Designing a helical minibinder against serine O-acetyltransferase

The target is serine O-acetyltransferase from Arthrobacter, an enzyme of cysteine biosynthesis. Its site combines a largely hydrophobic helical stretch with strands and loops that mix nonpolar side chains, charges and exposed backbone.

The target sequence, possibly one domain of the enzyme: MGRPHIQLILVLFRLAQQNRRKHGIVYRALDPFFSLAYRLPSLFLCGIDIPVSTRIGPRLSIHHGLGVVVNAKTVIGSDVTIRQGVTLGNKAGGAAPVLGDAVEIGASALVIGAVEIGSQAVVGAGAVVTKSVRSCATVVGNPARELRREDTRRISEQSDKRE

The starting binder, 91 residues long: MSESERSQARMMMMMRLSNFSALLVFPKVMKAKSEKEAKRLIKDYLRRMIKRVEEQGFPEPFFEDIVKHQIKRKARHLLEFYLFFRFLRRR

This is the structural model for those sequences.
Amino acid sequence: MGRPHIQLILVLFRLAQQNRRKHGIVYRALDPFFSLAYRLPSLFLCGIDIPVSTRIGPRLSIHHGLGVVVNAKTVIGSDVTIRQGVTLGNKAGGAAPVLGDAVEIGASALVIGAVEIGSQAVVGAGAVVTKSVRSCATVVGNPARELRREDTRRISEQSDKRE
Amino acid sequence: MSESERSQARMMMMMRLSNFSALLVFPKVMKAKSEKEAKRLIKDYLRRMIKRVEEQGFPEPFFEDIVKHQIKRKARHLLEFYLFFRFLRRR
């Protein structure tokens, strides 16, 4: 989980999103106010550029936040972790990435284009992803390539021998 | 932890500088007397930041393009904020 100011920014994001989804002239008149209340602190306090319209599942975690840019057409599942400097973007006006649940995106990683990042996949720090990533895979490098041998070890820090 | 890591660090540095520079320009843009003046200030910000990115000499052009794209997004946000505040003033 991130710092308190990032938690506040995410709350403001959800409030702005909720207002935008409501019907009626009052809610439409309030939309610029909610959008401003979210975008000013997110852009200038946290360095986070995530449009209000972005479809993001619950429990998004952003670590440090600075330089995070997400295209509005991106779809993000539940329990996703994003670190600083991450870009989730489209190619030249095309479709944007779709991230499954429990995806981890390492610092400064770039996920570009109409790609699917499968649930529980790990995108290593600095990876440049331009092709879809299967569920539970770990990818690294530029261009990003799947790690075969060690893909289970990164998952297990918290899951060792609970018995 | 190699040339790719150095390019990422350079990218992060430029993003931080871009954000800080946008903060300095923000009040000037909001005080602009006309849309033309606001656009001029924003274009000046854009030119200065693009020039600095090009001066960094990214070995991987892809990182340079991404940083330039983000700077252009900040410039667009500055204009959006100006138009919003102007709308509030007009009634």
């Amino acid at each position: 989980m991130g710092r308190p100011h990032i938690q506040l920014i995410l709350v403001l994001f959800r409030l702005a999103q909720q207002n935008r989804r409501k019907h009626g002239i009052v809610y439409r008149a309030l939309d610029p106010f909610f959008s401003l209340a979210y975008r000013l602190p997110s852009l200038f306090l946290c360095g986070i550029d995530i449009p209000v319209s972005t479809r993001i599942g619950p429990r998004l975690s952003i670590h440090h936040g600075l330089g995070v840019v997400v295209n509005a057409k991106t779809v993000i599942g539940s329990d996703v972790t994003i670190r600083q400097g991450v870009t989730l973007g489209n190619k030249a006006g095309g479709a944007a990435p779709v991230l499954g649940d429990a995806v981890e995106i390492g610092a400064s990683a770039l996920v570009i284009g109409a790609v699917e990042i499968g649930s529980q996949a790990v995108v290593g720090a600095g990876a440049v992803v331009t092709k879809s990533v299967r569920s539970c895979a770990t990818v690294v490098g530029n261009p990003a390539r799947e790690l075969r041998r060690e893909d289970t070890r990164r998952i297990s820090e918290q899951s060792d021998k609970r018995e | 932890m190699s040339e790719s890591e150095r390019s990422q660090a350079r990218m992060m540095m430029m993003m931080r500088l871009s954000n800080f520079s946008a903060l300095l320009v923000f009040p000037k843009v909001m005080k602009a007397k006309s849309e033309k003046e606001a656009k001029r200030l924003i274009k000046d910000y854009l030119r200065r930041m693009i020039k600095r990115v090009e001066e960094q000499g990214f070995p991987e052009p892809f990182f340079e393009d991404i940083v330039k794209h983000q700077i252009k997004r900040k410039a667009r946000h500055l204009l959006e904020f100006y138009l919003f505040f102007r709308f509030l003033r007009r009634r």

All structures and binding effects here come from computed models of the interface, not from measurement. Each candidate carries edits to the binder and is compared with the reference, the best design so far. The first reference is the starting binder, which cannot be placed on the target with confidence.

The first candidate changes Gln8 to Ala, Phe26 to Tyr, His77 to Phe and Phe81 to Lys, and is predicted to bind worse. Neither design has a reliable pose, so contacts cannot explain the loss. The edits are dropped.

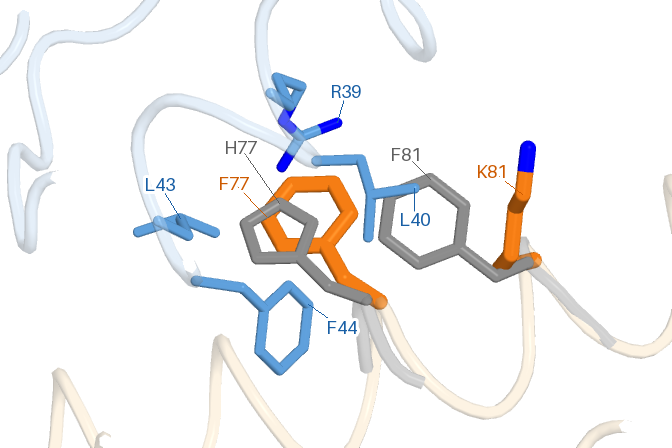
His77 to Phe and Phe81 to Lys near target Arg39, Leu40, Leu43 and Phe44, with the old binder overlaid on the new pose, old side chains gray, new ones orange and target residues blue. The close-ups each come from a single predicted structure, whose polar contacts are dashed; some don't hold up in repeat predictions, and the text doesn't count them.

Changing Phe62 to Trp, in helix 3, gives a predicted gain. The binder now takes a defined position, with Trp62 against target Lys91, Ile112, Val128 and Thr130. The larger ring plausibly helps settle it by covering these side chains' nonpolar surfaces. This candidate becomes the reference.

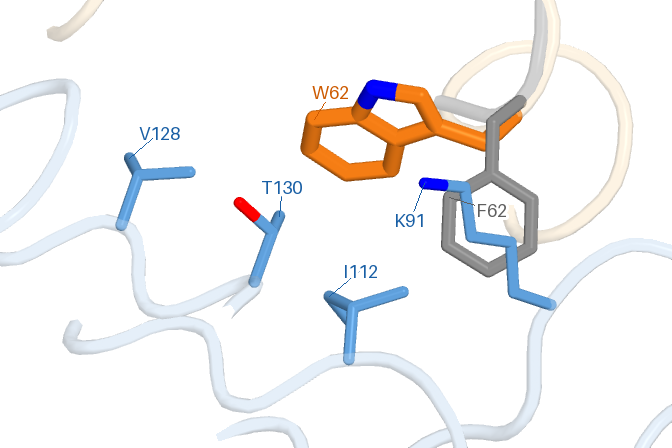
Phe62 to Trp beside target Lys91, Ile112, Val128 and Thr130, with the old binder overlaid on the new pose.

Trp62 to Asp is predicted to weaken binding. With a small carboxylate replacing the ring on that patch, the pose becomes uncertain again, suggesting that this version of the binder relies on the ring's packing. Trp62 stays.

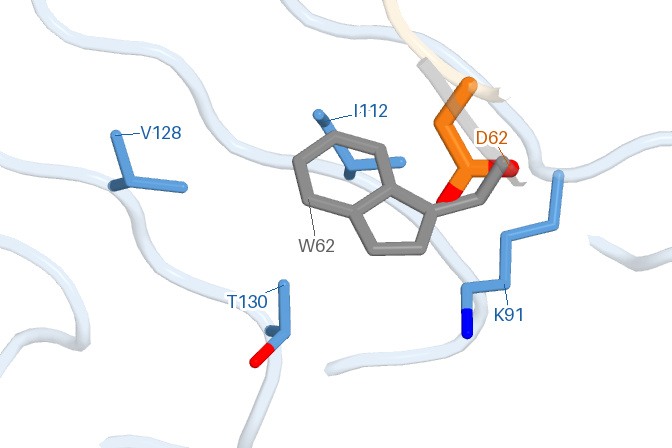
Trp62 to Asp beside target Lys91, Ile112, Val128 and Thr130.

Met15 to Thr, Asn19 to Trp, Arg73 to Tyr and Lys74 to Arg together bring a predicted loss. In helix 1, position 15 gives up packing against target Thr87, while Trp19 reaches target Phe44 and hydrogen-bonds to the Leu43 backbone. In helix 3, positions 73 and 74 both lose salt bridges to target Asp49. The lost charge pairing may outweigh the new contacts, though no edit is isolated. The reference stands.

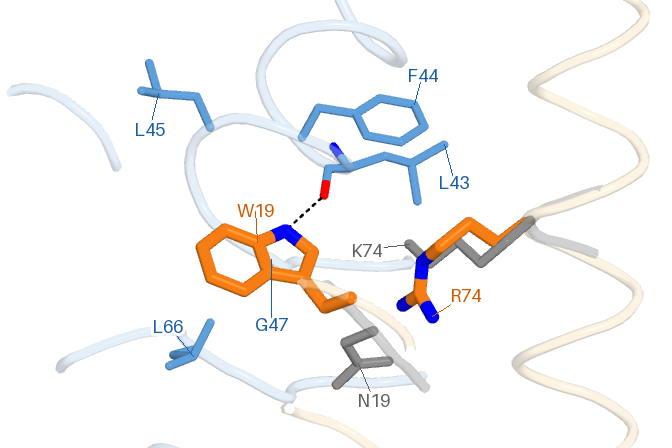
Asn19 to Trp and Lys74 to Arg near target Leu43, Phe44 and Gly47, with the old binder overlaid on the new pose.

With Ser4 to Asn, Phe26 to Tyr, Gln70 to His and Phe81 to Ile, predicted binding is far weaker. In the reference, Ser4 and Gln70 hydrogen-bond to the target's Asn142 backbone and Asp49, respectively. Phe26 rests on target Phe44, and Phe81 lies among target Leu36, Arg39, Leu40, Leu43 and Phe44. The candidate has no dependable pose to show which change matters, and is set aside.

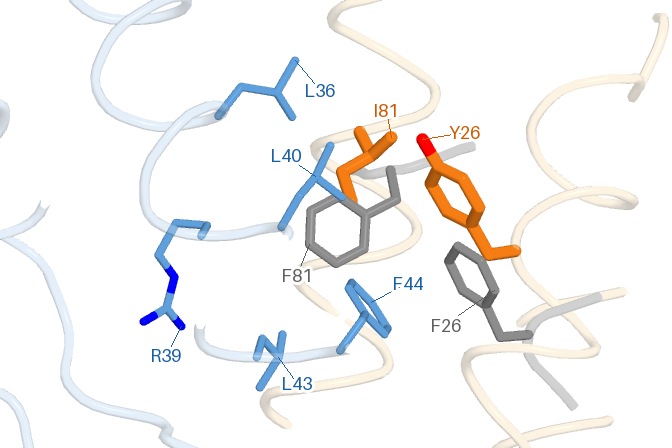
Phe81 to Ile and Phe26 to Tyr against target Leu36, Arg39, Leu40, Leu43 and Phe44.

The next candidate combines Gln8 to Met, Arg16 to Val and Asn19 to Leu, for a large predicted loss. Gln8 had hydrogen-bonded to the target's Gly126 backbone and Arg16 to target Ser108, while Asn19 only grazed the surface. Nonpolar replacements cannot make those bonds, which may be why the pose becomes uncertain. None is kept.

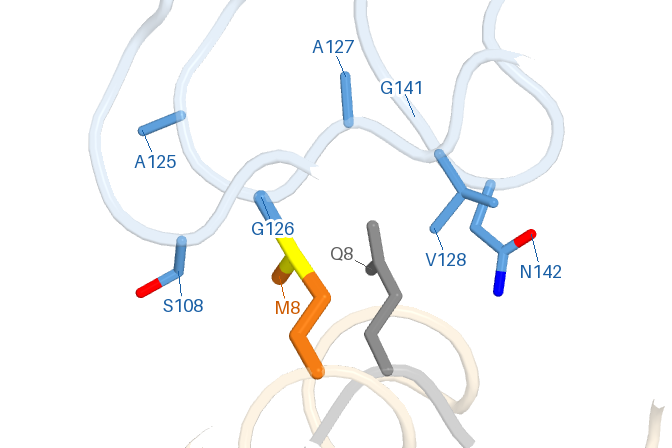
Gln8 to Met near target Ser108, Gly126, Val128 and Asn142.

A candidate carrying Phe20 to Leu, Phe26 to Asp, Trp62 to Lys and Phe85 to Ser is predicted to bind much worse. Besides the rings at 26 and 62, it removes Phe20 from target Gly47, Leu66 and Gly67, and Phe85 from target Leu40. Losing so much hydrophobic surface probably explains why it cannot be placed reliably. The reference is unchanged.

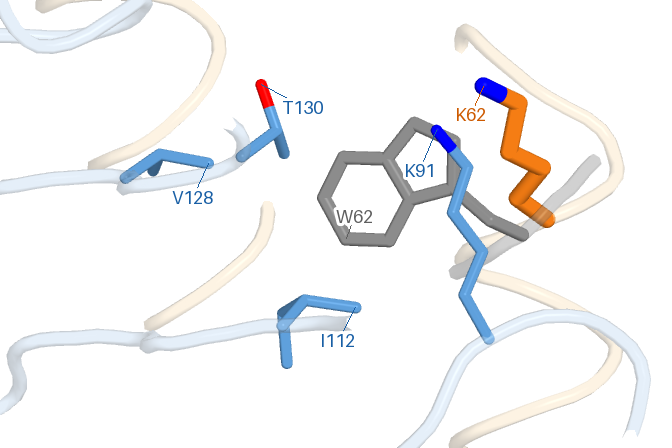
Trp62 to Lys, overlaid on the earlier pose, with target Lys91, Ile112, Val128 and Thr130.

Gln8 to Tyr alone produces a large predicted loss. Glutamine lay against target Asn142 while bonding to the Gly126 backbone, and tyrosine yields no trustworthy pose. A slim, flexible amide seems to suit this spot, consistent with the candidates carrying Ala and Met. Gln8 remains.

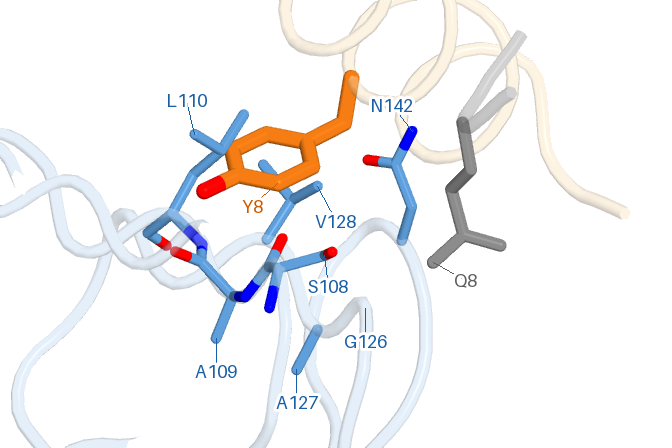
Gln8 to Tyr, overlaid on the earlier pose, near target Gly126, Val128 and Asn142.

Arg16 to Val, now by itself, is predicted to weaken binding greatly. The pose is again uncertain, perhaps because valine has neither the reach nor the donor groups to bond with target Ser108. This edit could account for much of the earlier loss in which it took part. Arg16 is retained.

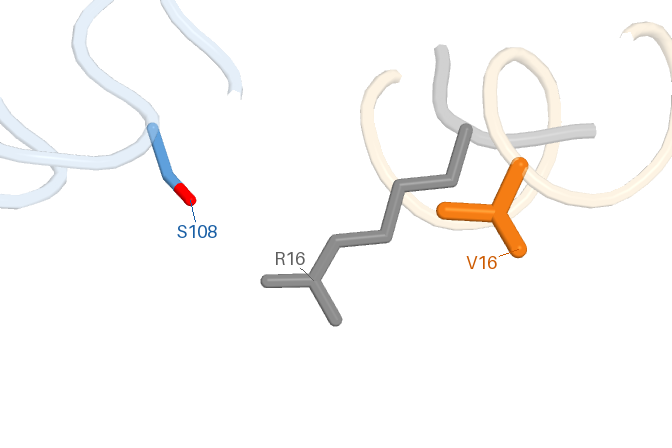
Arg16 to Val, overlaid on the earlier pose, beside target Ser108.

Combining Phe20 to Val, Phe26 to Lys, Gln70 to Ile and Glu80 to Tyr makes predicted binding much weaker. The edits remove two packing rings, the amide bonded to target Asp49 and the carboxylate paired with target Arg39. Any of these could matter, and no reliable pose emerges. All are discarded.

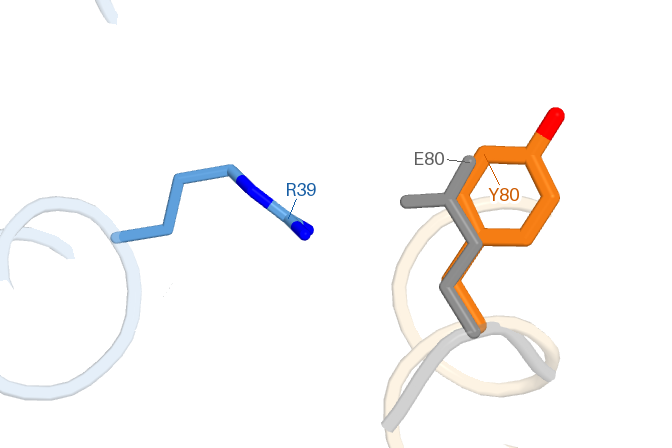
Glu80 to Tyr, overlaid on the earlier pose, beside target Arg39.

Gln70 to Asn is predicted to strengthen binding. The shorter amide still rests against target Val69 but loses the hydrogen bond to target Asp49, so the contacts do not explain the gain. Asn70 enters the reference.

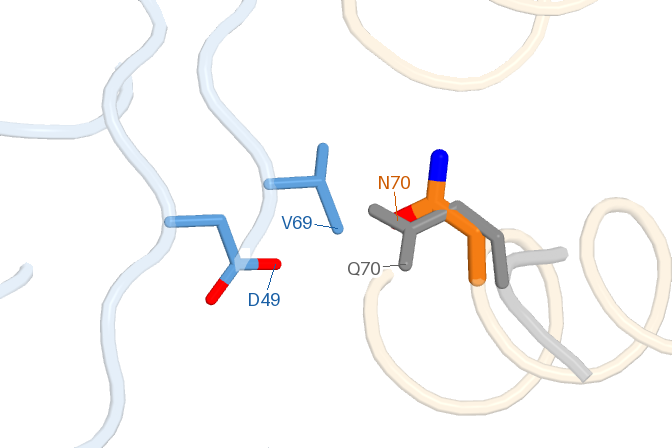
Gln70 to Asn beside target Asp49 and Val69.

Met11 to Phe, Phe63 to Tyr and Asn70 to Gln together yield a predicted gain. Phe11 keeps methionine's contact with target Leu110 and adds Thr87, while position 63 stays on Leu110. Gln70 recovers its bond to target Asp49, and the unedited Gln8 gains one to target Asn142. Since Asn70 was favored on its own, the aromatic edits may supply the benefit, perhaps through broader strand coverage, but neither is isolated. All three edits carry forward.

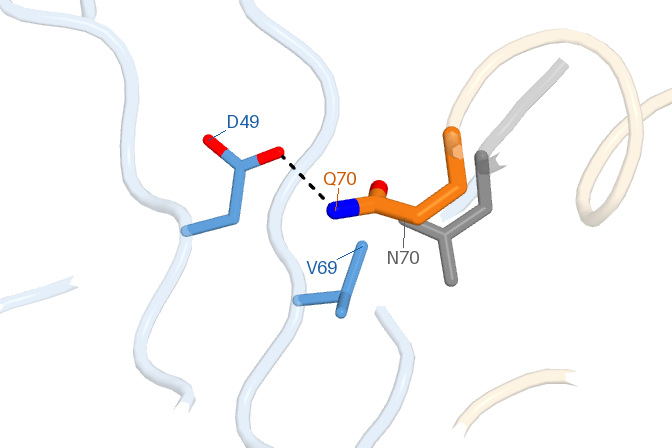
Asn70 to Gln beside target Asp49 and Val69.

The candidate with Asn19 to Arg, Leu23 to Arg, Asp65 to His and Lys74 to Tyr is predicted to bind better. Arg19 lies against target Gly47 and Leu66, where asparagine hardly reached the surface. Arg23 preserves leucine's contact with target Phe44 and adds a hydrogen bond to its backbone. His65 meets target Lys91 and Ala92 more fully than aspartate did, while Tyr74 only brushes target Leu43. Longer reach may contribute, but the gain belongs to the set, which joins the reference.

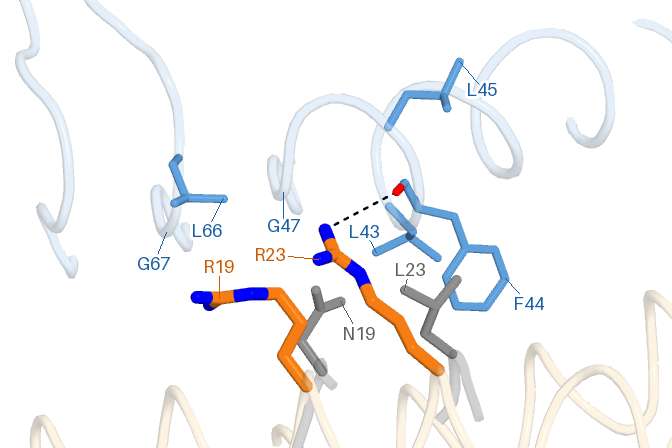
Asn19 to Arg and Leu23 to Arg near target Phe44, Gly47 and Leu66.

His77 to Glu leaves predicted binding about the same. A hydrogen bond to target Arg39 becomes a salt bridge, and contact with target Leu43 persists. Surface salt bridges often add little because both charges must shed water, which may apply here. The reference keeps His77.

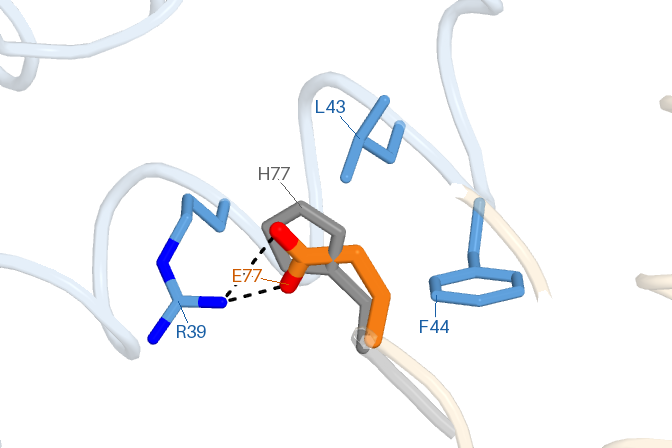
His77 to Glu beside target Arg39, Leu43 and Phe44.

Trp62 to Asp, made on the current reference, causes essentially no predicted change. Aspartate still touches target Lys91 and Ile112 but loses Thr130, and the binder's Tyr63 now also reaches target Ile112. The same edit was a loss earlier, so the contacts acquired since may make the ring dispensable: an edit's effect depends on the design around it. Trp62 stays in the reference.

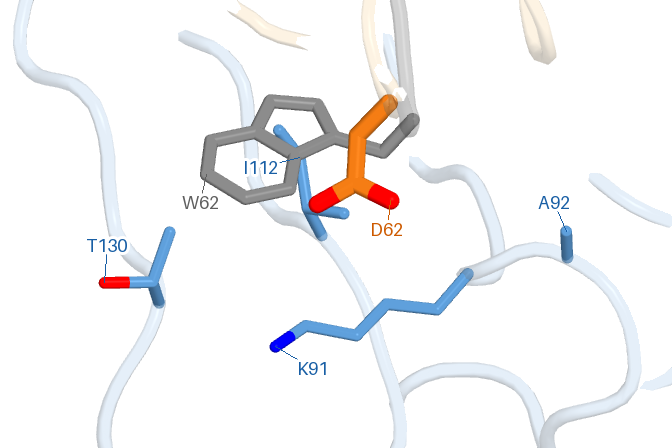
Trp62 to Asp beside target Lys91, Ala92, Ile112 and Thr130.

His65 to Val, Tyr74 to Phe, Phe81 to Leu and Phe84 to His give a large predicted loss. Val65 lets go of target Lys91 and Ala92, Leu81 of target Arg39 and Leu43, and His84 of target Pro32 and Leu36. Phe74 settles against target Leu43, apparently too little to offset the thinner packing. The edits are not kept.

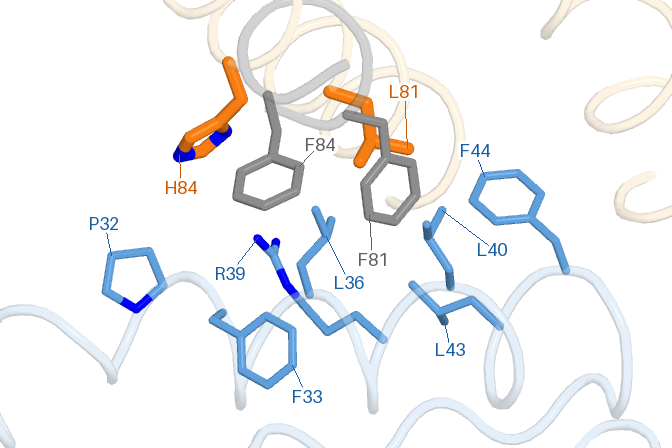
Phe81 to Leu and Phe84 to His near target Pro32, Leu36, Arg39 and Leu43.

With Arg23 to Gly, Ile66 to Phe and Phe81 to Leu, the binder is predicted to bind far worse. Gly23 scarcely reaches target Phe44, and Leu81 again misses target Arg39 and Leu43. Phe66 extends from target Ile112 to Thr87 and Gly89, but the binder's Ser4 and Gln8 lose their bonds to target Asn142. Leu81 is a suspect in this loss and the previous one, though never tested alone. The reference holds.

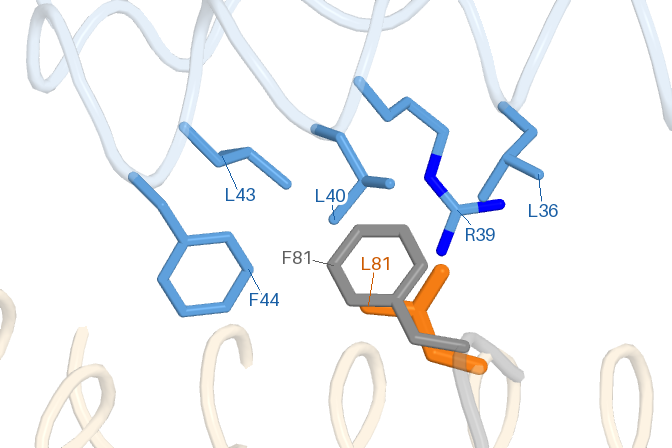
Phe81 to Leu against target Leu36, Arg39, Leu40, Leu43 and Phe44.

The best design overall carries Met11 to Phe, Asn19 to Arg, Leu23 to Arg, Phe62 to Trp, Phe63 to Tyr, Asp65 to His and Lys74 to Tyr. It has a confidently modelled interface and is predicted to bind far better than the start.

Its sequence: MSESERSQARFMMMMRLSRFSARLVFPKVMKAKSEKEAKRLIKDYLRRMIKRVEEQGFPEPWYEHIVKHQIKRYARHLLEFYLFFRFLRRR

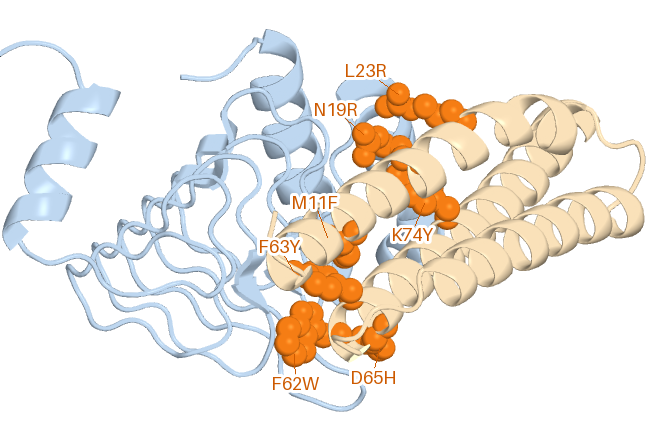
The whole final complex, with the target pale blue, the binder pale orange and side chains that differ from the start as orange spheres.

Against this target, the predictions favor aromatic packing combined with well-placed polar groups on binder helices 1 and 3. Phenylalanines at 26, 81, 84 and 85 cover the target's hydrophobic helical stretch. Every candidate replacing one is predicted to bind worse, although always alongside other edits. Phe11, Trp62, Tyr63 and Ile66 cover the strands around target Leu110 and Ile112, with His65 on the neighboring loop. The large ring at 62 appears to matter most when the rest of the interface is less developed.

Among polar positions, single edits most clearly favor Gln8 and Arg16, although Arg16 shows no steady contact in the final model. Arginines at 19 and 23 are favored as part of a group, and Arg73 pairs with target Asp49. Position 70 accommodates either amide, and position 77 takes His or Glu opposite target Arg39. The predictions argue against putting Tyr at 8 or Val at 16 and, less directly, against removing the positive charge facing target Asp49 or trading the helix-facing phenylalanines for smaller or more polar side chains.